Replacements in a minibinder for the IgE-binding protein of Aspergillus terreus

Target sequence: MKFSQLAPALLPLLASQSNAEAGPSYTLKAVQPGTPFYGQPINAHAGTFWIGEPGAAVCGLPPIPCPDFETKVLATGDHLDTLAPGQSIFVLPNGALAYTPPGSPFPPNAFTSPLKVVPTPFGPAYTFLGGGFSACPTPYGFQVYAINSPGGPFELAEGCIPFNALAVPPANPVPVDQYV

Starting binder: QSSFFFYYLSDPEHVKELAEDLKPQMSDEDYKKLQKIVDEFIATGIGTEEAVQTFKKKLYNFVYDVNMRKN

Here is the predicted structure of the unmutated complex.
């Protein structure tokens, strides 16, 4: 029983409580039959989201690269699951799914809602504006975009593949400190 | 992709929840325009994937325009 941070002698720290540790979390799996990324995790890396590229996170005190982790999103869908103050998820004007540094404001023209986990016949799914995402190929893997249907402001570039992000319980529910 | 969007957005309550989620980020006048887009979509009976895709295009373009006017 190692909850020393909850000891009564730490009452002055209660004011620093954050909702980043509240609620269950999900890992995200890309679903599109017939694709090279079918069933693969969606990973947070360097401010954006990726399939086929490992995620990047730091853990511990002092923080070091996490040895083994899954990218986790809070069940609310608007934050990464972290010990550090909020890393918010948003959509860039070019449609890329992105996240803030800990405690940072959104950049200009960010689309911030609704990003949420919703019920579907195929299980809980992560959505933007009630829709799925696109995976766009790069030399390093597939970058995730919250692309709408053809003819919208987030029109698919050539080679991008639409997919759905299933919200799956994480194998390890312990939060990382922060995604980097 | 089309089947996933059809199943979720074919329920009028989900479409209404989507509009409610968007309300805080727009003016009352823009929200009335959003409600018209939603009401017209629900009035189609939401019977086809084509109707759902047409709605998504209208919704995304509308939300994009609202966001860019405010920034």
């Amino acid at each position: 029983m190692k909850f020393s941070q909850l000891a009564p002698a730490l009452l002055p720290l209660l004011a620093s409580q954050s909702n980043a540790e509240a609620g269950p979390s999900y890992t995200l799996k890309a679903v599109q039959p017939g694709t090279p990324f079918y069933g693969q995790p969606i990973n947070a890396h360097a401010g954006t989201f990726w399939i086929g590229e490992p995620g990047a996170a730091v853990c511990g005190l002092p923080p070091i690269p996490c040895p083994d982790f899954e990218t986790k999103v809070l069940a609310t869908g608007d934050h990464l699951d972290t010990l550090a103050p909020g890393q918010s998820i948003f959509v860039l004007p070019n449609g890329a799914l992105a996240y803030t540094p800990p405690g940072s404001p959104f950049p200009p023209n960010a689309f911030t809602s609704p990003l949420k986990v919703v019920p579907t016949p195929f299980g809980p799914a992560y959505t933007f504006l009630g829709g799925g995402f696109s995976a766009c190929p790069t030399p390093y893997g597939f970058q995730v975009y919250a692309i709408n249907s053809p003819g919208g402001p987030f029109e698919l570039a050539e080679g991008c593949i639409p997919f759905n992000a299933l919200a799956v319980p994480p194998a390890n529910p312990v939060p990382v400190d922060q995604y980097v | 992709q089309s089947s996933f969007f059809f199943y979720y957005l074919s329920d009028p309550e989900h479409v209404k929840e989507l509009a409610e989620d968007l309300k805080p980020q727009m003016s009352d006048e823009d929200y009335k325009k959003l409600q018209k887009i939603v009401d017209e979509f629900i009035a189609t009976g939401i019977g086809t994937e084509e109707a759902v895709q047409t709605f998504k295009k209208k919704l995304y373009n509308f939300v994009y325009d609202v966001n860019m006017r405010k920034n």

The structures and effects on binding described here are computed estimates, and none has been measured.

Step 1. If the binder undergoes Lys56→Asn, its complex with the target is predicted to form about as readily as before. Lys56, in helix 4, only grazes target Gly131, whereas the asparagine hydrogen-bonds to the backbone of target Leu129. This bond and some shifts in neighboring contacts bring no clear advantage, so the starting design remains the baseline.

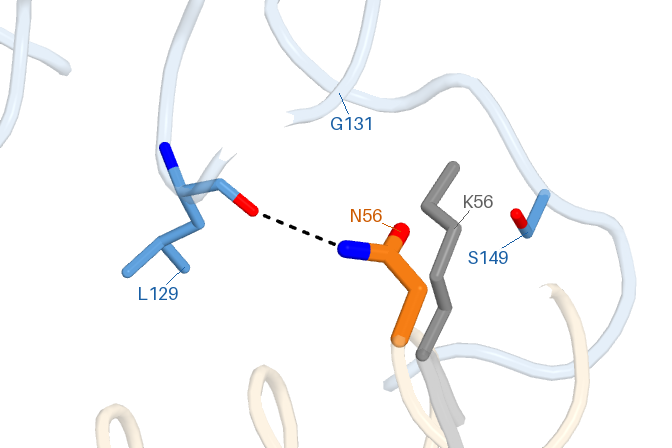
Lys56→Asn beside target Leu129, Gly131 and Ser149, with the old side chain gray, the new one orange and target residues blue. The close-ups each come from a single predicted structure, whose polar contacts are dashed; the text counts only contacts that most of the models share.

Step 2. Once Leu59→Gln is made, the predicted interaction with the target is severely undermined. Leu59, in helix 4, has only a glancing contact with target Leu129, yet the variant has no reliable bound arrangement. So light a contact does not explain the loss; the leucine may help hold the binder's helices together. Leu59 stays.

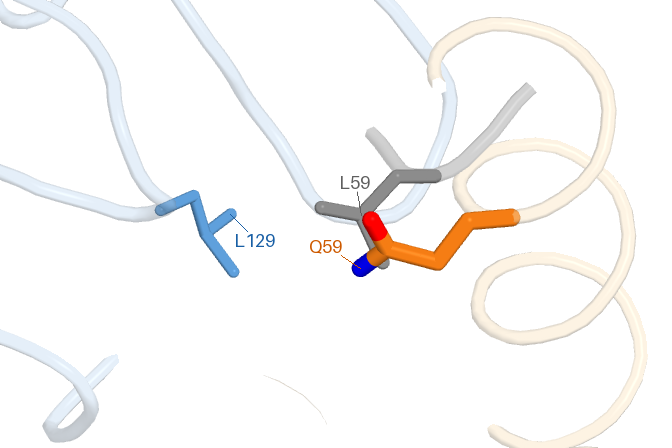
Leu59→Gln near target Leu129.

Step 3. When Asn61→Ser is introduced, the modelled complex is essentially no different in strength. Asn61, in helix 4, brushes target Gly152 and Pro153, and the serine brushes only Pro153. Binder Met68 also comes to rest against target Pro93. Position 61 seems peripheral enough to accept a smaller polar residue, and the baseline is unchanged.

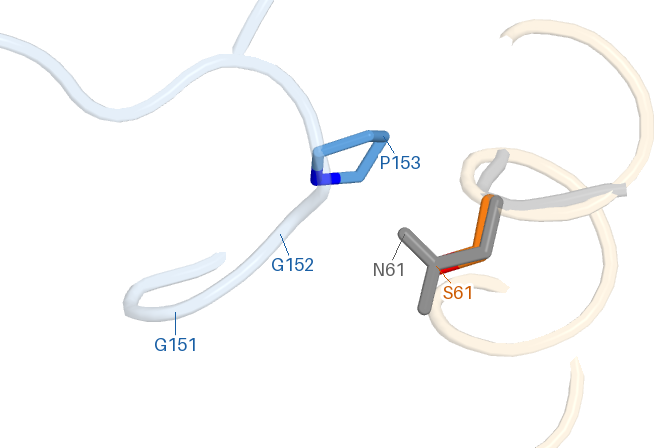
Asn61→Ser beside target Gly151, Gly152 and Pro153.

Step 4. In this binder, Asp21→Ser sharply reduces predicted binding. Asp21, in helix 2, lies against target Pro114 and forms a salt bridge with target Lys116. Serine is shorter and uncharged, and the variant cannot be placed on the target with confidence. Loss of the charge pair is the likely cause, and the aspartate is kept.

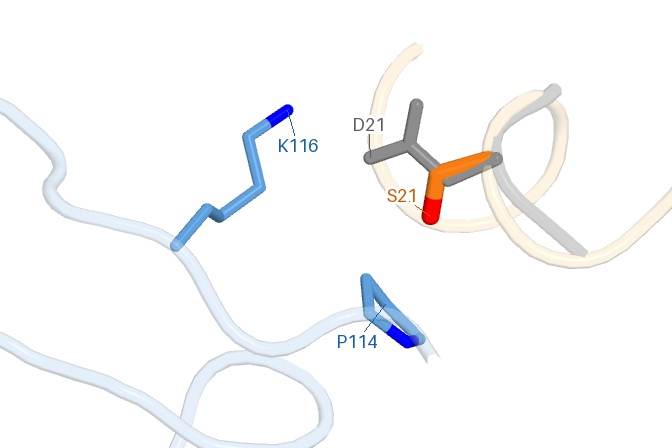
Asp21→Ser near target Pro114 and Lys116, with the variant superimposed on the baseline pose.

Step 5. Leu18→Gln is expected to render the binder far less sticky toward the target. Leu18, in helix 2, sits against target Pro114 and Leu129, both nonpolar loop residues. No dependable pose emerges with glutamine, probably because its amide would give up water without finding a hydrogen-bond partner on this patch. The replacement is dropped.

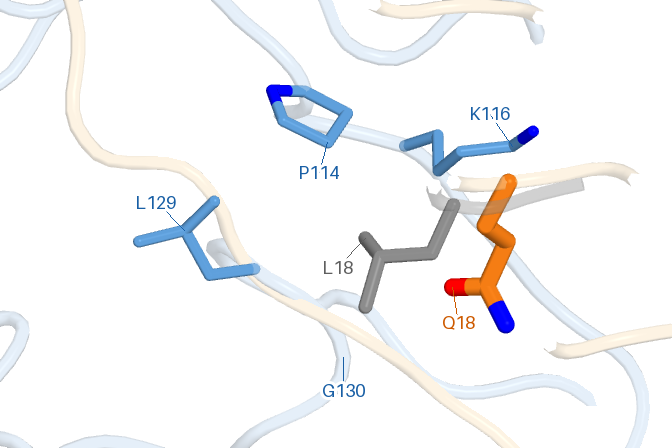
Leu18→Gln near target Pro114, Lys116, Leu129 and Gly130, with the variant overlaid on the baseline pose.

Step 6. Upon Phe4→Arg, the complex is predicted to form much less readily. Phe4, in helix 1, nestles against target Phe122, Ala125 and Asn164, while the arginine variant settles into no convincing pose. A long, positively charged side chain is presumably hard to accommodate on this uncharged surface. Phe4 remains.

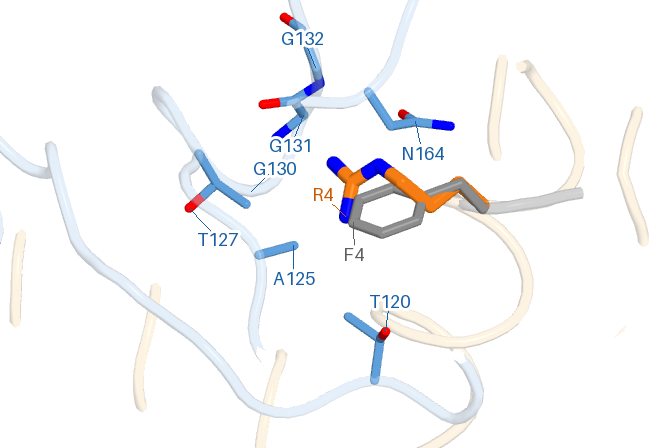
Phe4→Arg near target Thr120, Ala125, Thr127 and Asn164, with the variant superimposed on the baseline pose.

Step 7. If the binder undergoes Leu22→Glu, its complex with the target is expected to form far less readily. Leu22, in helix 2, shares the patch of target Pro114 and Leu129 with binder Leu18. With glutamate, the position of the binder becomes uncertain, plausibly because burying a carboxylate against hydrocarbon is costly. The baseline stands.

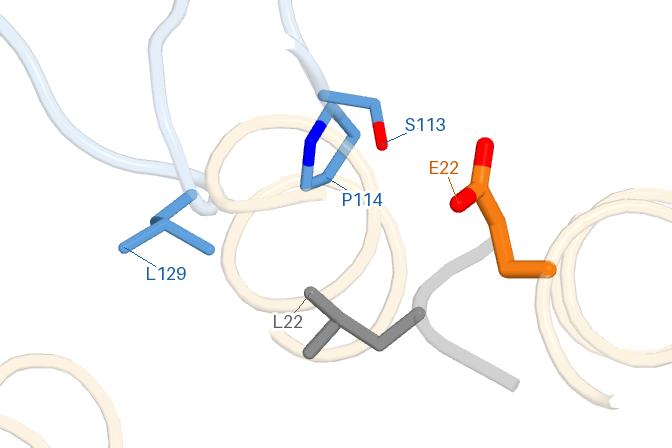
Leu22→Glu near target Ser113, Pro114 and Leu129, with the variant overlaid on the baseline pose.

Step 8. Once Phe4→Gly is made, the predicted interaction is preserved at about the baseline level. The ring's contacts with target Phe122 and Ala125 disappear, and the glycine only skims target Asn164, while binder Leu9 picks up target Gly130. The ring thus appears dispensable, which suggests that the trouble in step 6 comes from adding arginine more than from removing phenylalanine. Glycine is not carried forward.

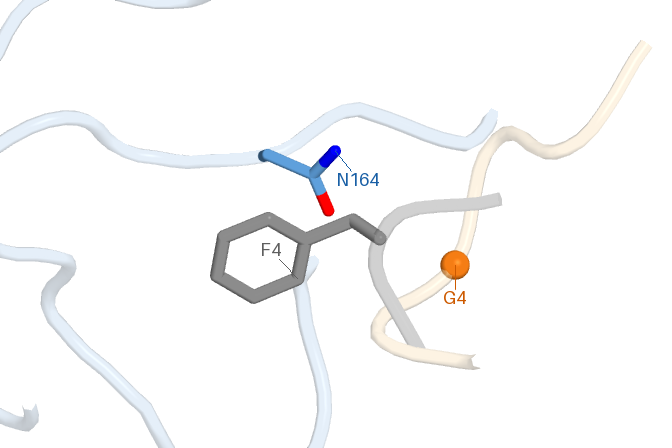
Phe4→Gly beside target Asn164, with the baseline binder superimposed on the variant's pose.

Step 9. When Leu18→Phe is introduced, the modelled complex is much weaker. The ring keeps the leucine's contacts with target Pro114 and Leu129 and also reaches target Gly130, and binder Glu17 gains a salt bridge with target Lys116. These added contacts do not account for the decline. The bulky, flat ring may fit poorly where helix 2 meets the target, so that being nonpolar is not enough here. Leu18 is retained.

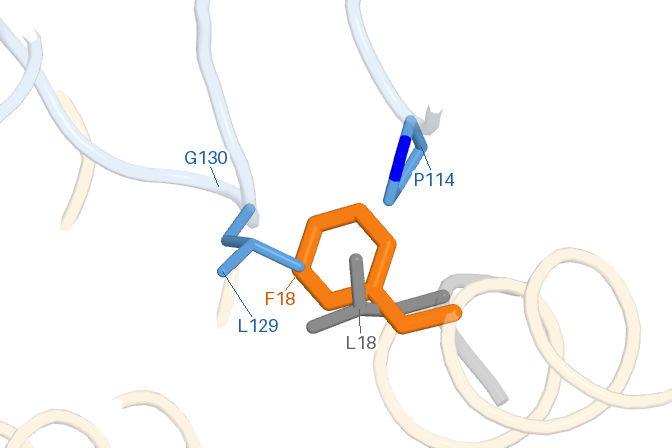
Leu18→Phe beside target Pro114, Leu129 and Gly130.

Step 10. In this binder, Met68→Phe reduces predicted binding. Met68, late in helix 4, lightly touches target Asn109, and the phenylalanine makes no consistent contact with the target. The stiffer ring may be unable to follow the surface as methionine can, although so faint a contact is a thin explanation. Met68 stays.

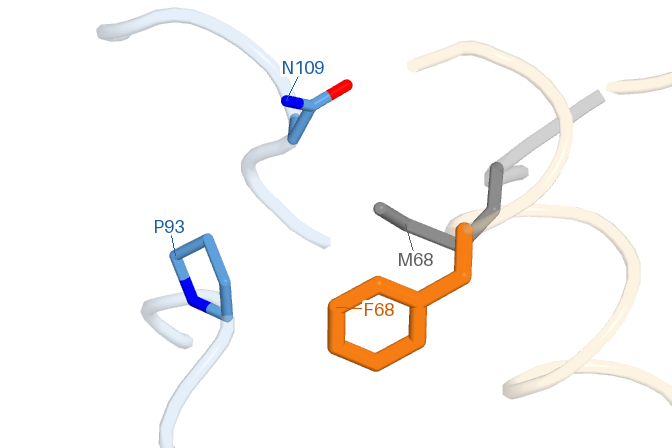
Met68→Phe near target Pro93 and Asn109.

Step 11. Tyr8→Ile is expected to leave the binder no more or less sticky toward the target. Tyr8, in helix 1, rests on Val118 in a target strand. Isoleucine keeps that contact and adds target Thr120 and Gly130. Nonpolar contact with the valine seems to suffice, whether from a ring or a branched chain. The baseline keeps its tyrosine.

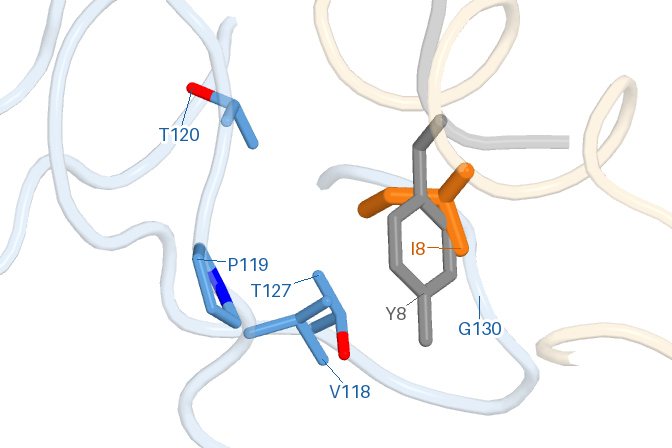
Tyr8→Ile beside target Val118, Pro119, Thr120, Thr127 and Gly130.

Step 12. Upon Asp21→Ala, the complex is predicted to form far less readily. A methyl group cannot replace the aspartate's salt bridge to target Lys116, and no trustworthy pose is found. Alanine suits helices well, so its agreement with serine in step 4 points to the missing carboxylate more than to a disturbed helix. Asp21 is again kept.

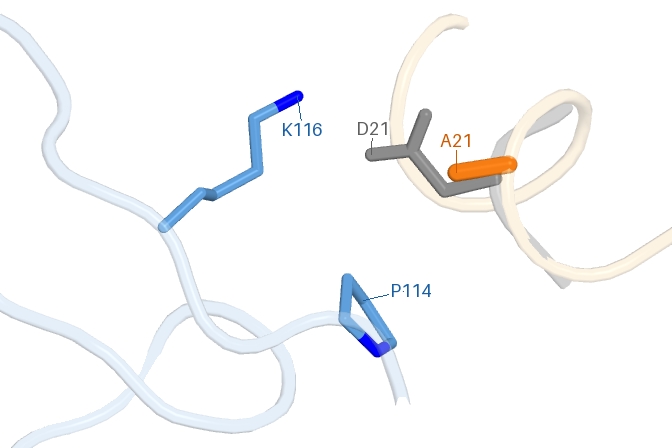
Asp21→Ala near target Pro114 and Lys116, with the variant superimposed on the baseline pose.

Step 13. If the binder undergoes Tyr60→Glu, its complex is expected to form much less readily. Tyr60, in helix 4, hydrogen-bonds to the backbone of target Phe128 and presses against target Leu129 and Phe154. The glutamate variant lacks a well-defined binding mode. It removes both ring and hydroxyl and brings a charge to nonpolar neighbors, and any of these could contribute. The replacement is discarded.

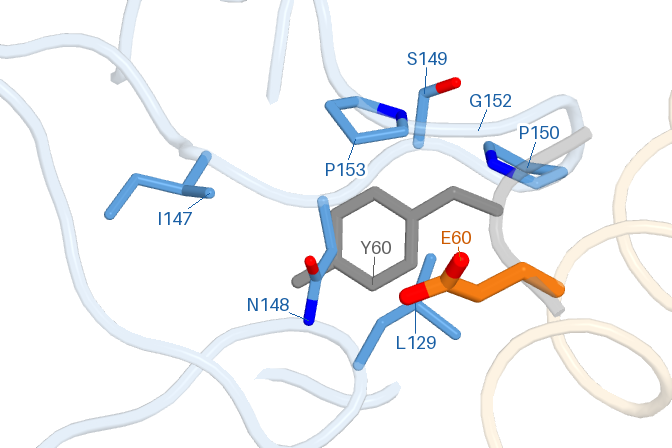
Tyr60→Glu near target Leu129, Ile147, Ser149 and Pro153.

Step 14. Once Leu18→Ile is made, the predicted interaction is largely preserved. Isoleucine covers target Pro114 and Leu129 just as leucine does. Taken with the glutamine and phenylalanine variants, this suggests that position 18 needs an aliphatic side chain of about leucine's size. With no clear gain, the baseline is unchanged.

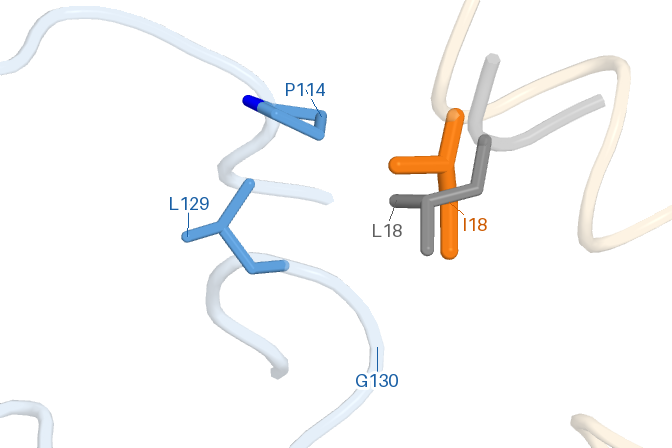
Leu18→Ile beside target Pro114, Leu129 and Gly130.

Step 15. When Asn67→Leu is introduced, the modelled complex is weaker. Asn67, in helix 4, lies against target Phe111 and hydrogen-bonds to the backbone of target Asn109. The similarly sized leucine keeps the Phe111 contact but cannot make the bond, which probably explains the loss. Asn67 remains.

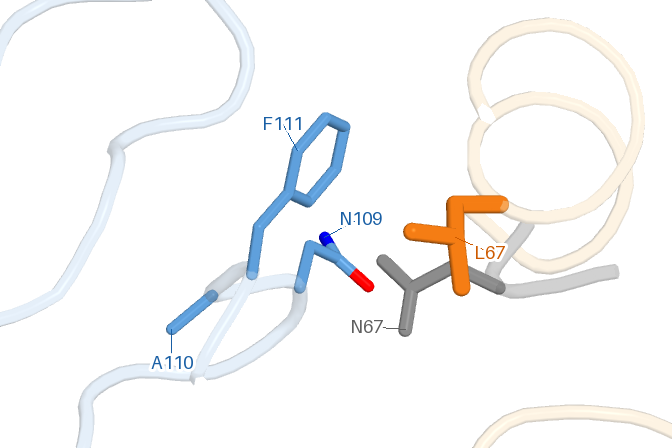
Asn67→Leu beside target Asn109, Ala110 and Phe111.

Step 16. In this binder, Leu22→Ile boosts predicted binding. Isoleucine meets the same target residues as leucine, Pro114 and Leu129, and keeps the patch nonpolar, unlike the glutamate of step 7. Elsewhere, binder Leu18 reaches target Gly130, while binder Asn61 contacts target Gly152 and hydrogen-bonds to the backbone of target Gly151. The different branching may seat the binder more snugly, though the contacts at position 22 alone do not show why. This variant becomes the baseline.

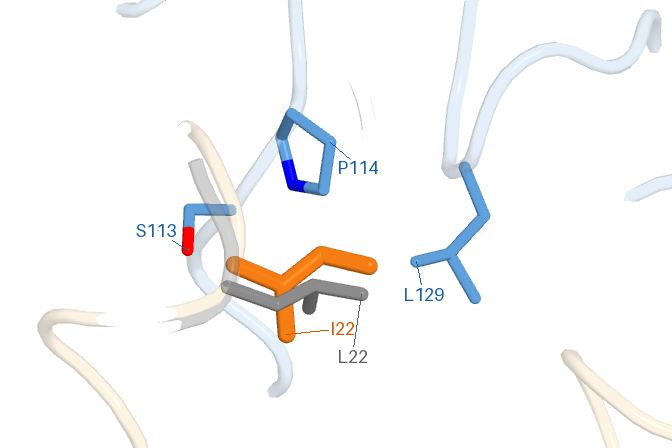
Leu22→Ile beside target Ser113, Pro114 and Leu129.

Step 17. Phe5→Tyr is expected to render the Ile22 baseline stickier toward the target. Phe5, in helix 1, lies against target Thr127, Gly131 and Asn164. Tyrosine keeps these contacts, extends to target Ala125, Tyr126 and Gly132, and hydrogen-bonds to the backbones of target Tyr126 and Ala165. The added hydroxyl probably anchors the ring to these strand residues. The backbone of binder Phe4 also gains a hydrogen bond to target Asn164, and binder Leu9 meets target Gly130. Binder Asn61 loses its recent contacts and binder Tyr60 leaves target Pro153, so these appear inessential. The replacement is kept.

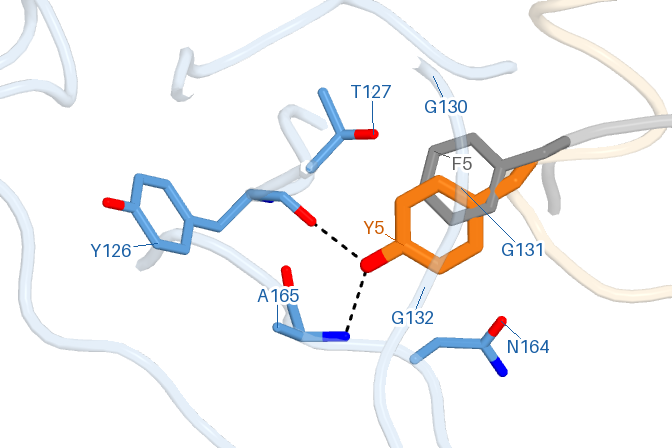
Phe5→Tyr beside target Tyr126, Thr127, Gly131, Gly132, Asn164 and Ala165.

The best design carries Phe5→Tyr/Leu22→Ile. Its predicted binding is far better than that of the starting design, and its interface is modelled with confidence.

Final binder: QSSFYFYYLSDPEHVKELAEDIKPQMSDEDYKKLQKIVDEFIATGIGTEEAVQTFKKKLYNFVYDVNMRKN

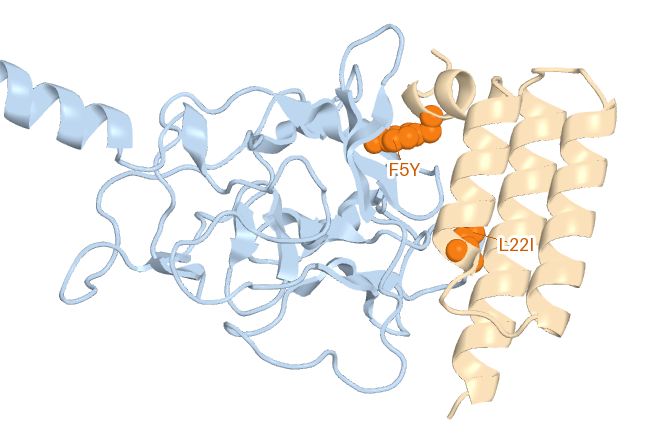
The whole final complex, with the target pale blue, the binder pale orange and the side chains of Phe5→Tyr/Leu22→Ile as orange spheres.

The predictions favor a binder that covers target Pro114 and Leu129 with medium-sized aliphatic side chains: leucine or isoleucine at binder position 18, and preferably isoleucine at 22. Around that patch they favor well-placed polar groups. These are binder Asp21 paired with target Lys116, and binder Tyr5, Tyr60 and Asn67 bonding to the target backbone at Tyr126 and Ala165, at Phe128 and at Asn109, respectively. Binder Leu59 and Met68 are best retained despite their modest contacts, while positions 8, 56 and 61 each tolerate the alternative tried, and position 4 tolerates glycine.

The predictions disfavor charge at binder positions 4, 22 and 60, glutamine at 18 or 59, phenylalanine at 18 or 68, and removal of the carboxylate at 21 or the amide at 67. Extra contacts alone do not ensure better predicted binding; the gains come from conservative replacements that keep the existing contacts while changing a side chain's shape or adding a hydroxyl within reach of the target backbone.